# Designing a minibinder against an ArsR/SmtB family transcription factor

How can a small helical protein hold on to a surface that is mostly polar? The site on this target, a bacterial metalloregulator of the ArsR/SmtB family, mixes serines, a glutamine and positively charged side chains with a tryptophan and a few aliphatic groups. Water already satisfies the polar groups, so a binder must offer them well-placed partners while covering the nonpolar surface available.

Target sequence: METITLHHSAPQAVSLLKAMANERRLLILCYLLEGELSVGTMSDRLELSQSALSQHLAWLRRDGLVATRKESQTVFYRLRSQEVKSMIQLLQQMYC

Starting binder, 85 residues: GPSRKERLRRQVLEAAEEARARVREIAAERGDGASAAAKLHEVSEFVQVRLENIDEVEEDDAESLDFIEELIEEGQEEVERIIEQ

Predicted structure:
Amino acid sequence: METITLHHSAPQAVSLLKAMANERRLLILCYLLEGELSVGTMSDRLELSQSALSQHLAWLRRDGLVATRKESQTVFYRLRSQEVKSMIQLLQQMYC
Amino acid sequence: GPSRKERLRRQVLEAAEEARARVREIAAERGDGASAAAKLHEVSEFVQVRLENIDEVEEDDAESLDFIEELIEEGQEEVERIIEQ
């Protein structure tokens, strides 16, 4: 009988879940499913100042959920990986 | 003595009150109440997010608390930009 082996680390999964356990951060991640967004675009959609929004983005970036790309003086955010995208898509299908 | 999270919250709240006072002082000097209202709102939103981040972190998660302290230090310049705009 073959023993079932978990392929991913439980600490990594917990880190992802903790980073997502904030209503603003979860909504940000859902908007990023559509593609890259600038801080200005996210600020408008979330009705949250860019300074306040940037603090949430700093958490998401530190925990590896988003990545940045700089184009001229504009910073764009995107979901870091396909694993992150798949988790957010599941949550969106279940609750949004 | 007070916990690390309690000290960080106090630091954030004290800085917020100082920032609000400076916004009001500048508005009185310039006669620009509409600009002051927008700045006070932005300071309040900024502070609220910091307090939430502190509350979300466990007292024994030193790495996350270190990160919050870095954000507080870096954010002093952002608050100054809000005040001065």
């Amino acid at each position: 009988m073959e023993t079932i082996t978990l392929h991913h680390s439980a600490p990594q999964a917990v880190s992802l879940l903790k980073a997502m356990a904030n209503e603003r951060r979860l909504l940000i991640l859902c908007y990023l499913l559509e593609g890259e967004l600038s801080v200005g675009t996210m600020s408008d959609r979330l009705e949250l100042s860019q300074s306040a929004l940037s603090q949430h983005l700093a958490w998401l970036r530190r925990d590896g959920l988003v990545a940045t790309r700089k184009e001229s003086q504009t910073v764009f955010y995107r979901l870091r990986s396909q694993e992150v995208k798949s988790m957010i898509q599941l949550l969106q299908q279940m609750y949004c | 003595g007070p916990s690390r999270k309690e000290r960080l919250r106090r630091q954030v709240l004290e800085a917020a009150e100082e920032a609000r006072a400076r916004v009001r002082e500048i508005a009185a000097e310039r006669g620009d109440g509409a600009s002051a209202a927008a700045k006070l709102h932005e300071v309040s939103e900024f502070v609220q997010v910091r307090l939430e981040n502190i509350d979300e972190v466990e007292e024994d998660d030193a790495e996350s608390l270190d990160f919050i302290e870095e954000l507080i230090e870096e954010g002093q310049e952002e608050v100054e930009r809000i005040i001065e705009q």

All structures and outcomes here are computed by a model, and none has been tested experimentally.

At the start, the binder's second helix runs from target S49 and S51, past Q55 and H56, to W59, N22 and R25. Its third helix meets target S51, A58, W59 and R62. Every swap is in the binder, and each trial is compared with the working design, the best so far.

## Trial 1: E42T

What does a threonine in place of this helix 2 glutamate do?

Prediction: The modelled interaction gets weaker. Binder E42 lies against target S49 and hydrogen-bonds to S51, whereas the variant has no reliable placement. Threonine can also hydrogen-bond, but may be too short to reach.

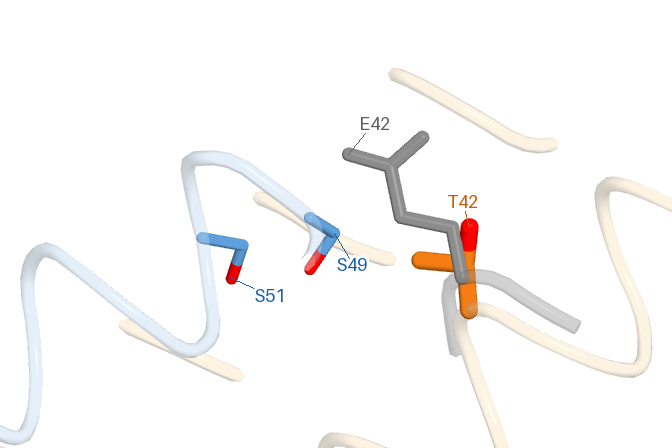
E42T beside target S49 and S51, with the old side chain gray, the new one orange and target residues blue. Dashes in these pictures mark polar contacts in a single prediction; only those that persist from model to model count as bonds in the text.

## Trial 2: F46Y + V49A + V57G + S64G

How does the binder fare with an added hydroxyl and three trimmed side chains?

Prediction: It is far less likely to bind, by the model, which finds no dependable pose. Binder F46 rests on target S51 and Q55, V49 on A52, Q55 and H56, and V57 and S64 on W59. Trimming probably costs packing, and glycine may loosen helix 3.

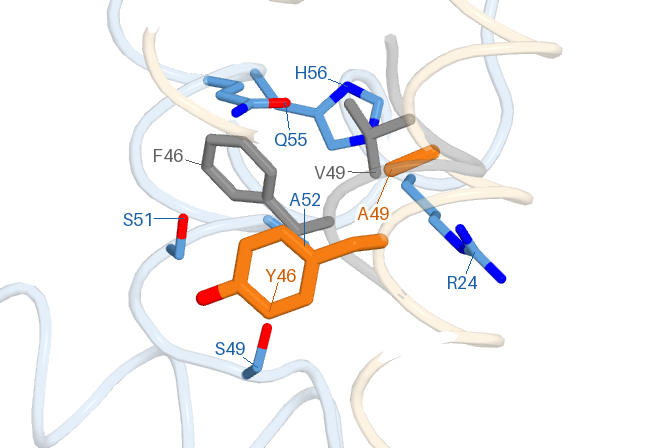
V49A and F46Y near target S51, A52, Q55 and H56.

## Trial 3: F46I + R50L + E78Q

What follows from replacing an aromatic ring and removing two charges?

Prediction: The modelled interaction becomes much stronger, and this is the new working design. Binder E78 only rests on target S51, while Q78 also hydrogen-bonds to the S51 backbone and to S54 and Q55. An amide donates hydrogen bonds as well as accepting them, which plausibly suits this patch.

Binder I46 keeps to target S51, and L50, like the arginine, just grazes Q55. Binder L71 gains contact with target Q55 and W59, while S64 leaves W59. The swaps share the credit.

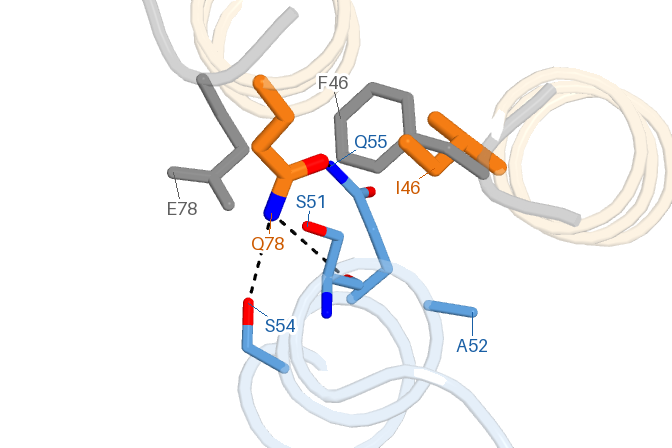
F46I and E78Q with target S51, S54 and Q55.

## Trial 4: V49Q + E52A + E58D + E63M

What is the effect of a polar residue at 49 and three replaced glutamates?

Prediction: Binding is less likely, by the model. Binder Q49 adds target A52 to the valine's contacts, but A52 in the binder gives up the glutamate's light touch on target N22 and H56. The swaps at 58 and 63 change little locally. Farther off, binder E42 loses target S49 and S51, and E45 loses L48, which may outweigh the added contact around Q55.

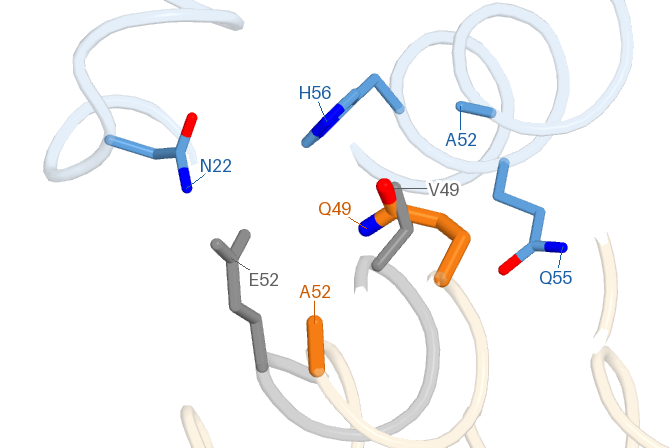
V49Q and E52A near target N22, A52, Q55 and H56.

## Trial 5: E42D + E58Q + F67V + L71N

How does a shorter acid at 42 fare alongside a neutral loop residue and two helix 3 swaps?

Prediction: The modelled interaction weakens sharply, and the pose is uncertain. Binder F67 covers target A58, W59 and R62, and L71 also leans on W59. Valine and asparagine offer less nonpolar surface, and aspartate at 42 may fall short of target S51.

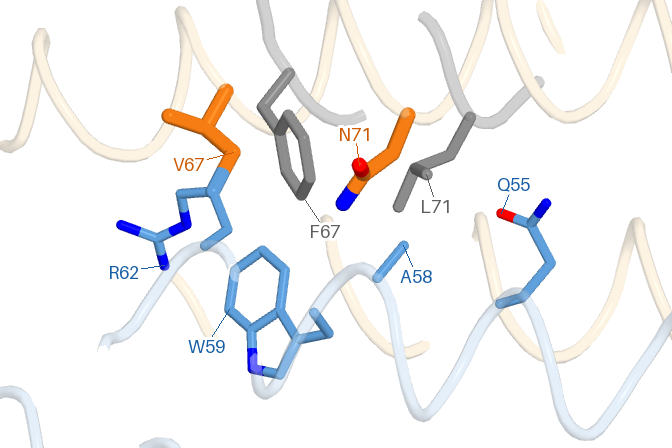
F67V and L71N facing target Q55, A58, W59 and R62.

## Trial 6: I46N + V49A + L71I + G75H

What happens with two swaps on each of the contacting helices?

Prediction: The model makes binding much less likely. Binder N46 and H75 both form hydrogen bonds with target S51, and I71 packs against Q55 and W59. However, A49 slips from target Q55 and H56 to A52, and binder E42 and E45 lose the same contacts as in trial 4. New hydrogen bonds seem not to make up for those displaced.

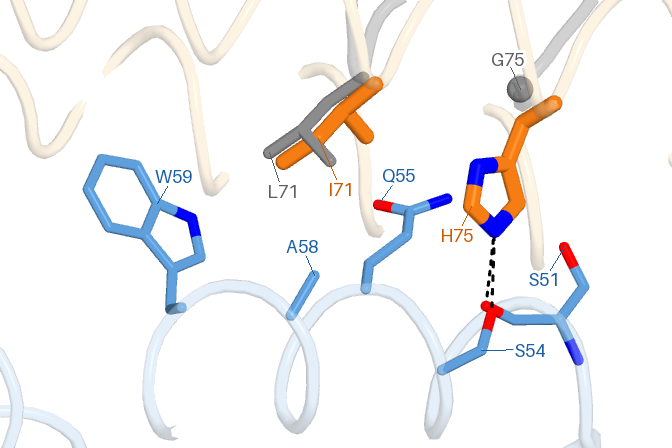
L71I and G75H near target S51, Q55 and W59.

## Trial 7: E52R + F67Y + I68Y + E74I

What do a charge reversal, two tyrosines and an isoleucine bring?

Prediction: A much weaker modelled interaction, with no trustworthy pose. Binder E52 sits near target N22, where an arginine could be repelled by nearby R25. The tyrosines may also crowd target W59, which binder F67 and I68 flank. Binder E74 only brushes target Q55.

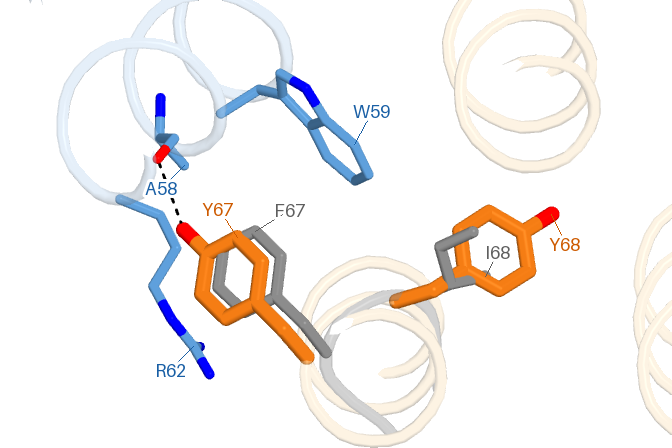
F67Y and I68Y beside target A58, W59 and R62.

## Trial 8: E45N + L50Q + Q78L

How does the design respond to amides at 45 and 50 and a leucine at 78?

Prediction: Its modelled chance of binding falls steeply, and its placement is unresolved. Leucine cannot make the side-chain hydrogen bonds of binder Q78 to target S51, S54 and Q55. Asparagine may also be too short to reach target S49 as binder E45 does.

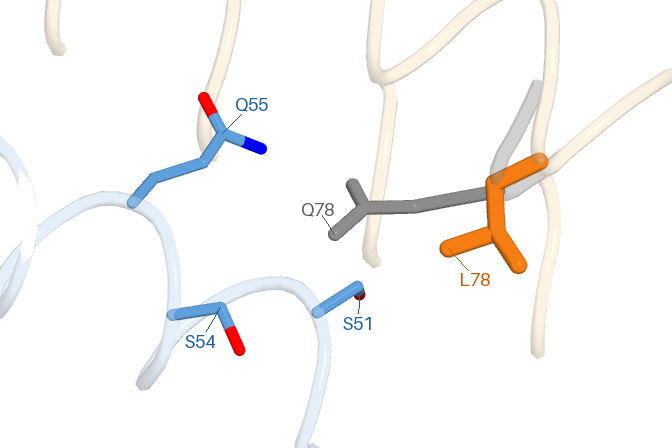
Q78L with target S51, S54 and Q55.

## Trial 9: E42F + E45V + L50N

What if two helix 2 glutamates turn nonpolar while position 50 turns polar?

Prediction: The modelled interaction is far weaker, and no clear pose emerges. Binder E42 and E45 hydrogen-bond to target S51 and S49, respectively. Phenylalanine and valine would probably leave those serines without partners.

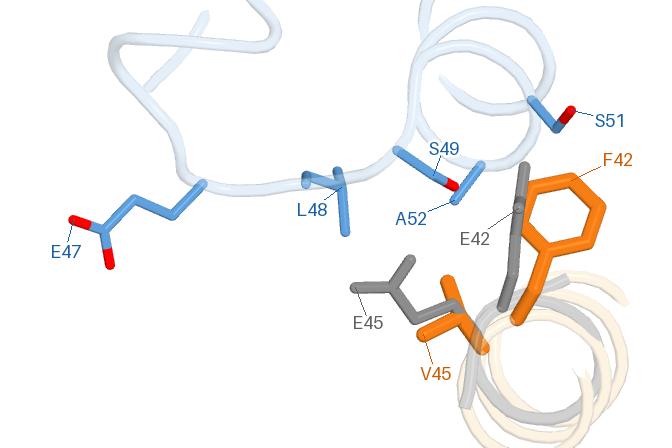
E45V and E42F near target L48, S49 and S51, with the variant laid onto the earlier design's pose.

## Trial 10: V49Y + E52N + E63Y + L71Y

What comes of introducing three tyrosines and an asparagine?

Prediction: The binder is much less likely to bind, by the model, and cannot be placed with confidence. Binder V49 fits against target Q55 and H56, and L71 against Q55 and W59. Large rings there might push the helices away, though the cause cannot be pinned down.

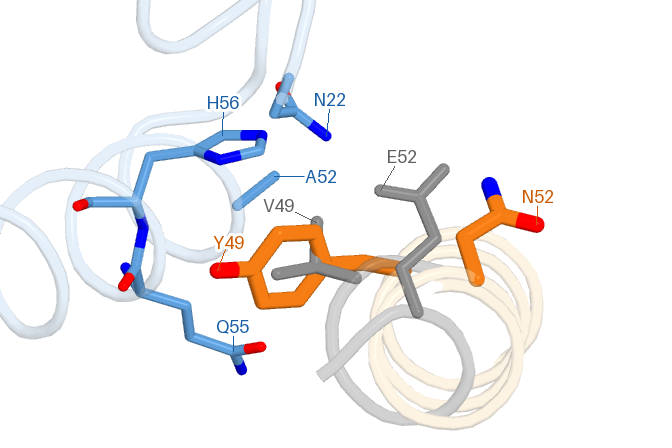
V49Y and E52N near target N22, Q55 and H56.

## Trial 11: I26V + N53R + E56N + E74I

What happens when swaps are spread over all three helices?

Prediction: The modelled interaction gets stronger, and all four swaps enter the working design. Binder N56 rests on target K18 and W59, giving up the glutamate's links to N22 and R25. Binder E52 takes over those partners, forming a salt bridge with R25, which may explain why the loss is tolerated.

Binder R53 stays on target W59 but brings its positive charge close to R62, while V57 and F67 lose W59. Binder V26 has no stable target contact, and I74 only skims target Q55. No single swap can be credited.

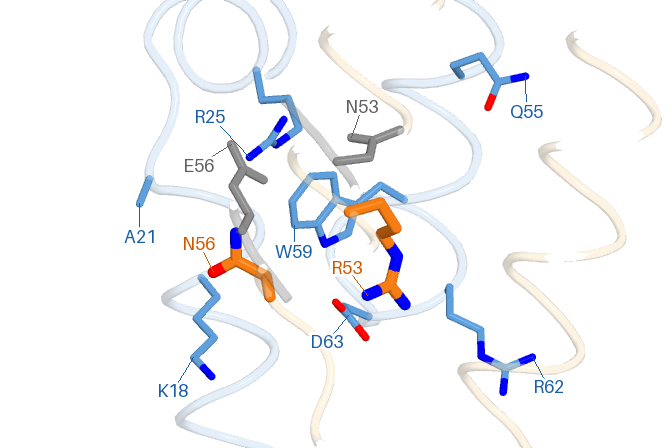
N53R and E56N among target K18, R25, W59 and R62.

## Trial 12: E45D + I46V + E52R + F67Y

How do three conservative swaps fare together with a charge reversal?

Prediction: Binding becomes far less likely in the model, with no settled pose. Binder E52 now pairs with target R25, so arginine would presumably turn attraction into repulsion. Shortening binder E45 could also cost its links to target R24 and S49. E52R and F67Y occur together in trial 7 too, so their effects remain entangled.

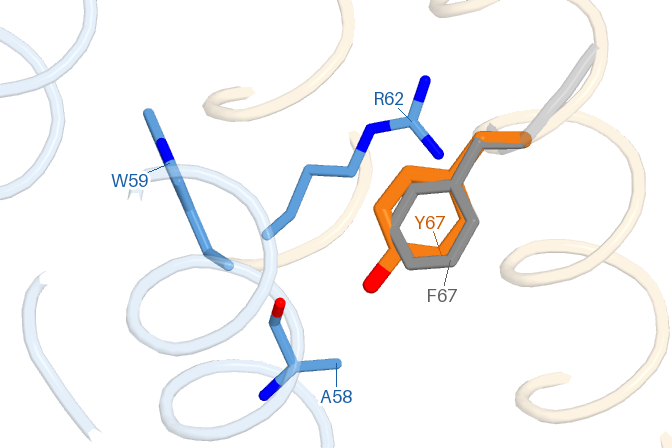
F67Y beside target A58, W59 and R62, with the variant laid onto the earlier design's pose.

## Trial 13: E42F

What does phenylalanine at 42 do on its own?

Prediction: The modelled interaction drops greatly, and the pose becomes unreliable. The ring cannot replace the hydrogen bond from binder E42 to target S51. Together with E42T, this suggests that the position needs both reach and a polar tip.

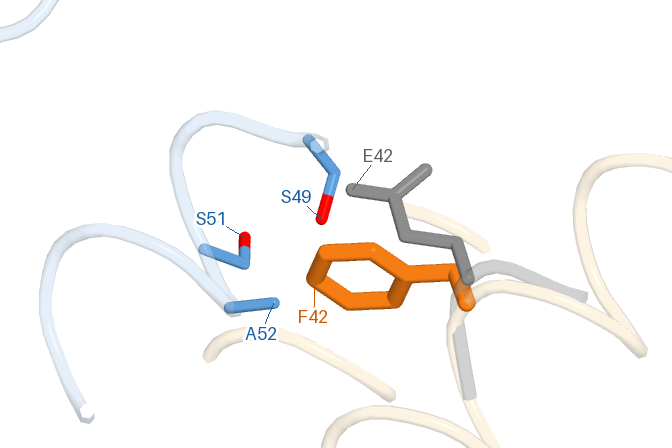
E42F near target S49, S51 and A52, with the variant laid onto the earlier design's pose.

## Trial 14: I46N + V49I + Q78E

What follows if glutamate returns at 78 alongside two helix 2 swaps?

Prediction: The model rates binding as less likely. Binder N46 gains hydrogen bonds to target S51 and Q55, and I49 adds contact with A52. Yet binder E78 no longer holds the target, and L50 and L71 lose contacts with target Q55. This fits a preference for the amide at 78 without isolating it.

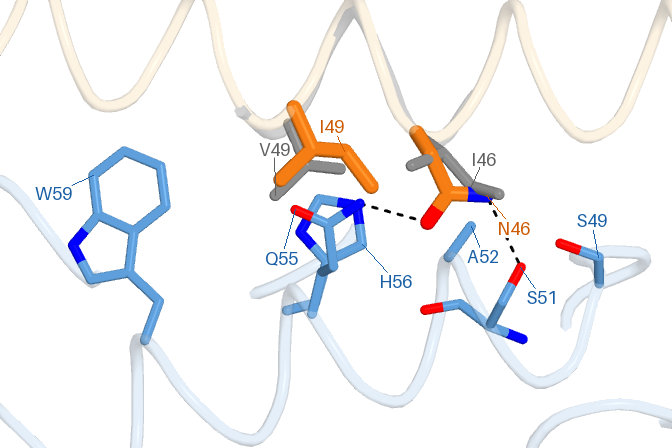
V49I and I46N near target S51, A52, Q55 and H56.

## Trial 15: E63W

How does a tryptophan fare early in helix 3?

Prediction: The modelled interaction is much weaker. The backbone of binder E63 hydrogen-bonds to target R62, whereas W63 hardly meets it. Losing a negative charge near that arginine may matter, or the bulky ring may shift the backbone.

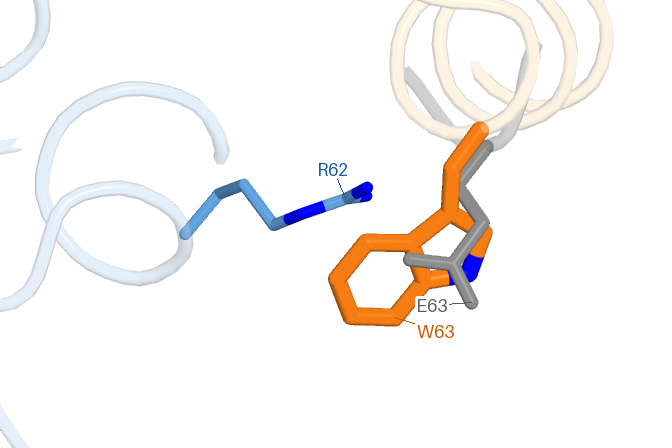
E63W beside target R62.

## Trial 16: S64D

What does an aspartate do one position along?

Prediction: Binding is more likely, by the model, and the working design keeps the swap. Binder S64 only grazes target R62, while D64 forms a salt bridge with it. As the only swap, it earns the credit, most plausibly through that charge pairing.

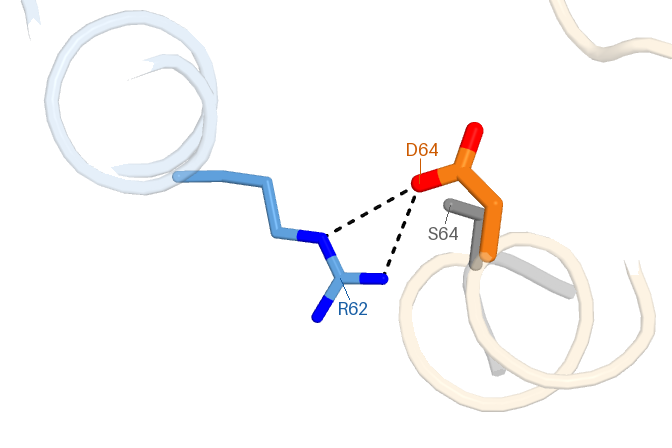
S64D beside target R62.

## Trial 17: F67D + L71T + Q78Y

What results from three swaps along one face of helix 3?

Prediction: The modelled interaction weakens greatly. Binder D67 loses the ring's packing on target A58 and R62, and T71 only brushes Q55. Binder Y78 rests on target S51 and S54 without the glutamine's hydrogen bonds. An extra acid near target R62 apparently cannot offset these losses.

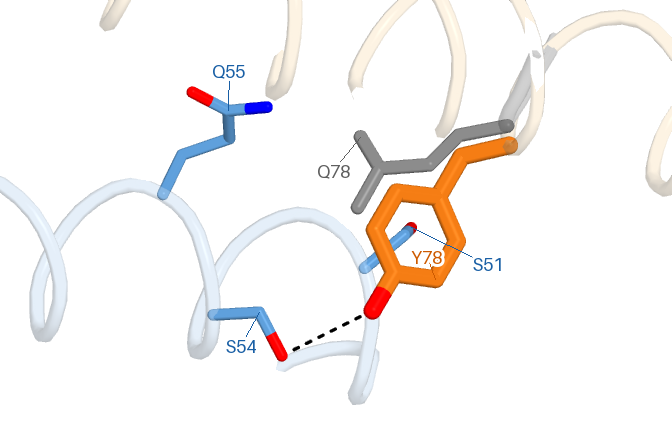
Q78Y with target S51, S54 and Q55.

## Trial 18: E42M + D64E + L71I

How do methionine at 42, a longer acid at 64 and a leucine isomer at 71 fare?

Prediction: The model finds binding far less likely and gives no firm pose. Methionine has the length of binder E42 but is a poor hydrogen-bond partner for target S51. That fits the other swaps at 42, though D64E and L71I may contribute.

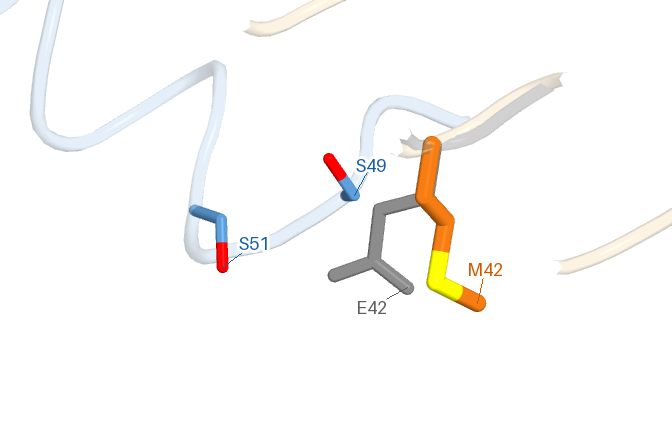
E42M near target S49 and S51, with the variant laid onto the earlier design's pose.

## The final design

The best design comes from trial 16 and carries I26V + F46I + R50L + N53R + E56N + S64D + E74I + E78Q. Its modelled interaction is far stronger than the starting binder's, and its interface is predicted with confidence.

Final sequence: GPSRKERLRRQVLEAAEEARARVREVAAERGDGASAAAKLHEVSEIVQVLLERIDNVEEDDAEDLDFIEELIEIGQEQVERIIEQ

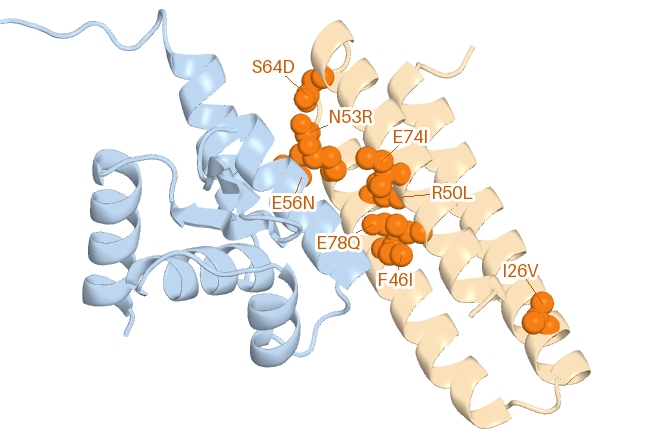
The final complex, with the target pale blue, the binder pale orange and side chains that differ from the start as orange spheres.

## What this target wants from a binder

Around target S49 and S51, the predictions favor long polar side chains: glutamates at binder 42 and 45, and glutamine at 78, which also reaches target Q55. The evidence is most direct at 42, where single swaps lose ground.

In the middle, they favor moderate aliphatic residues, binder I46, V49, L50 and L71, along target S51, Q55 and H56, with F67 on target A58 and R62. Binder R53 and N56 cover target W59. These preferences come from combined swaps and are less certain.

At the basic edge, they favor acids: binder E52 for target R25, E58 for K18, and E63 and D64 near R62, with single swaps supporting the last two.

The predictions argue against short or nonpolar residues at 42 and tryptophan at 63. More tentatively, they disfavor a positive charge at 52, tyrosines in the packed middle, and new hydrogen bonds that displace those at the target's serines.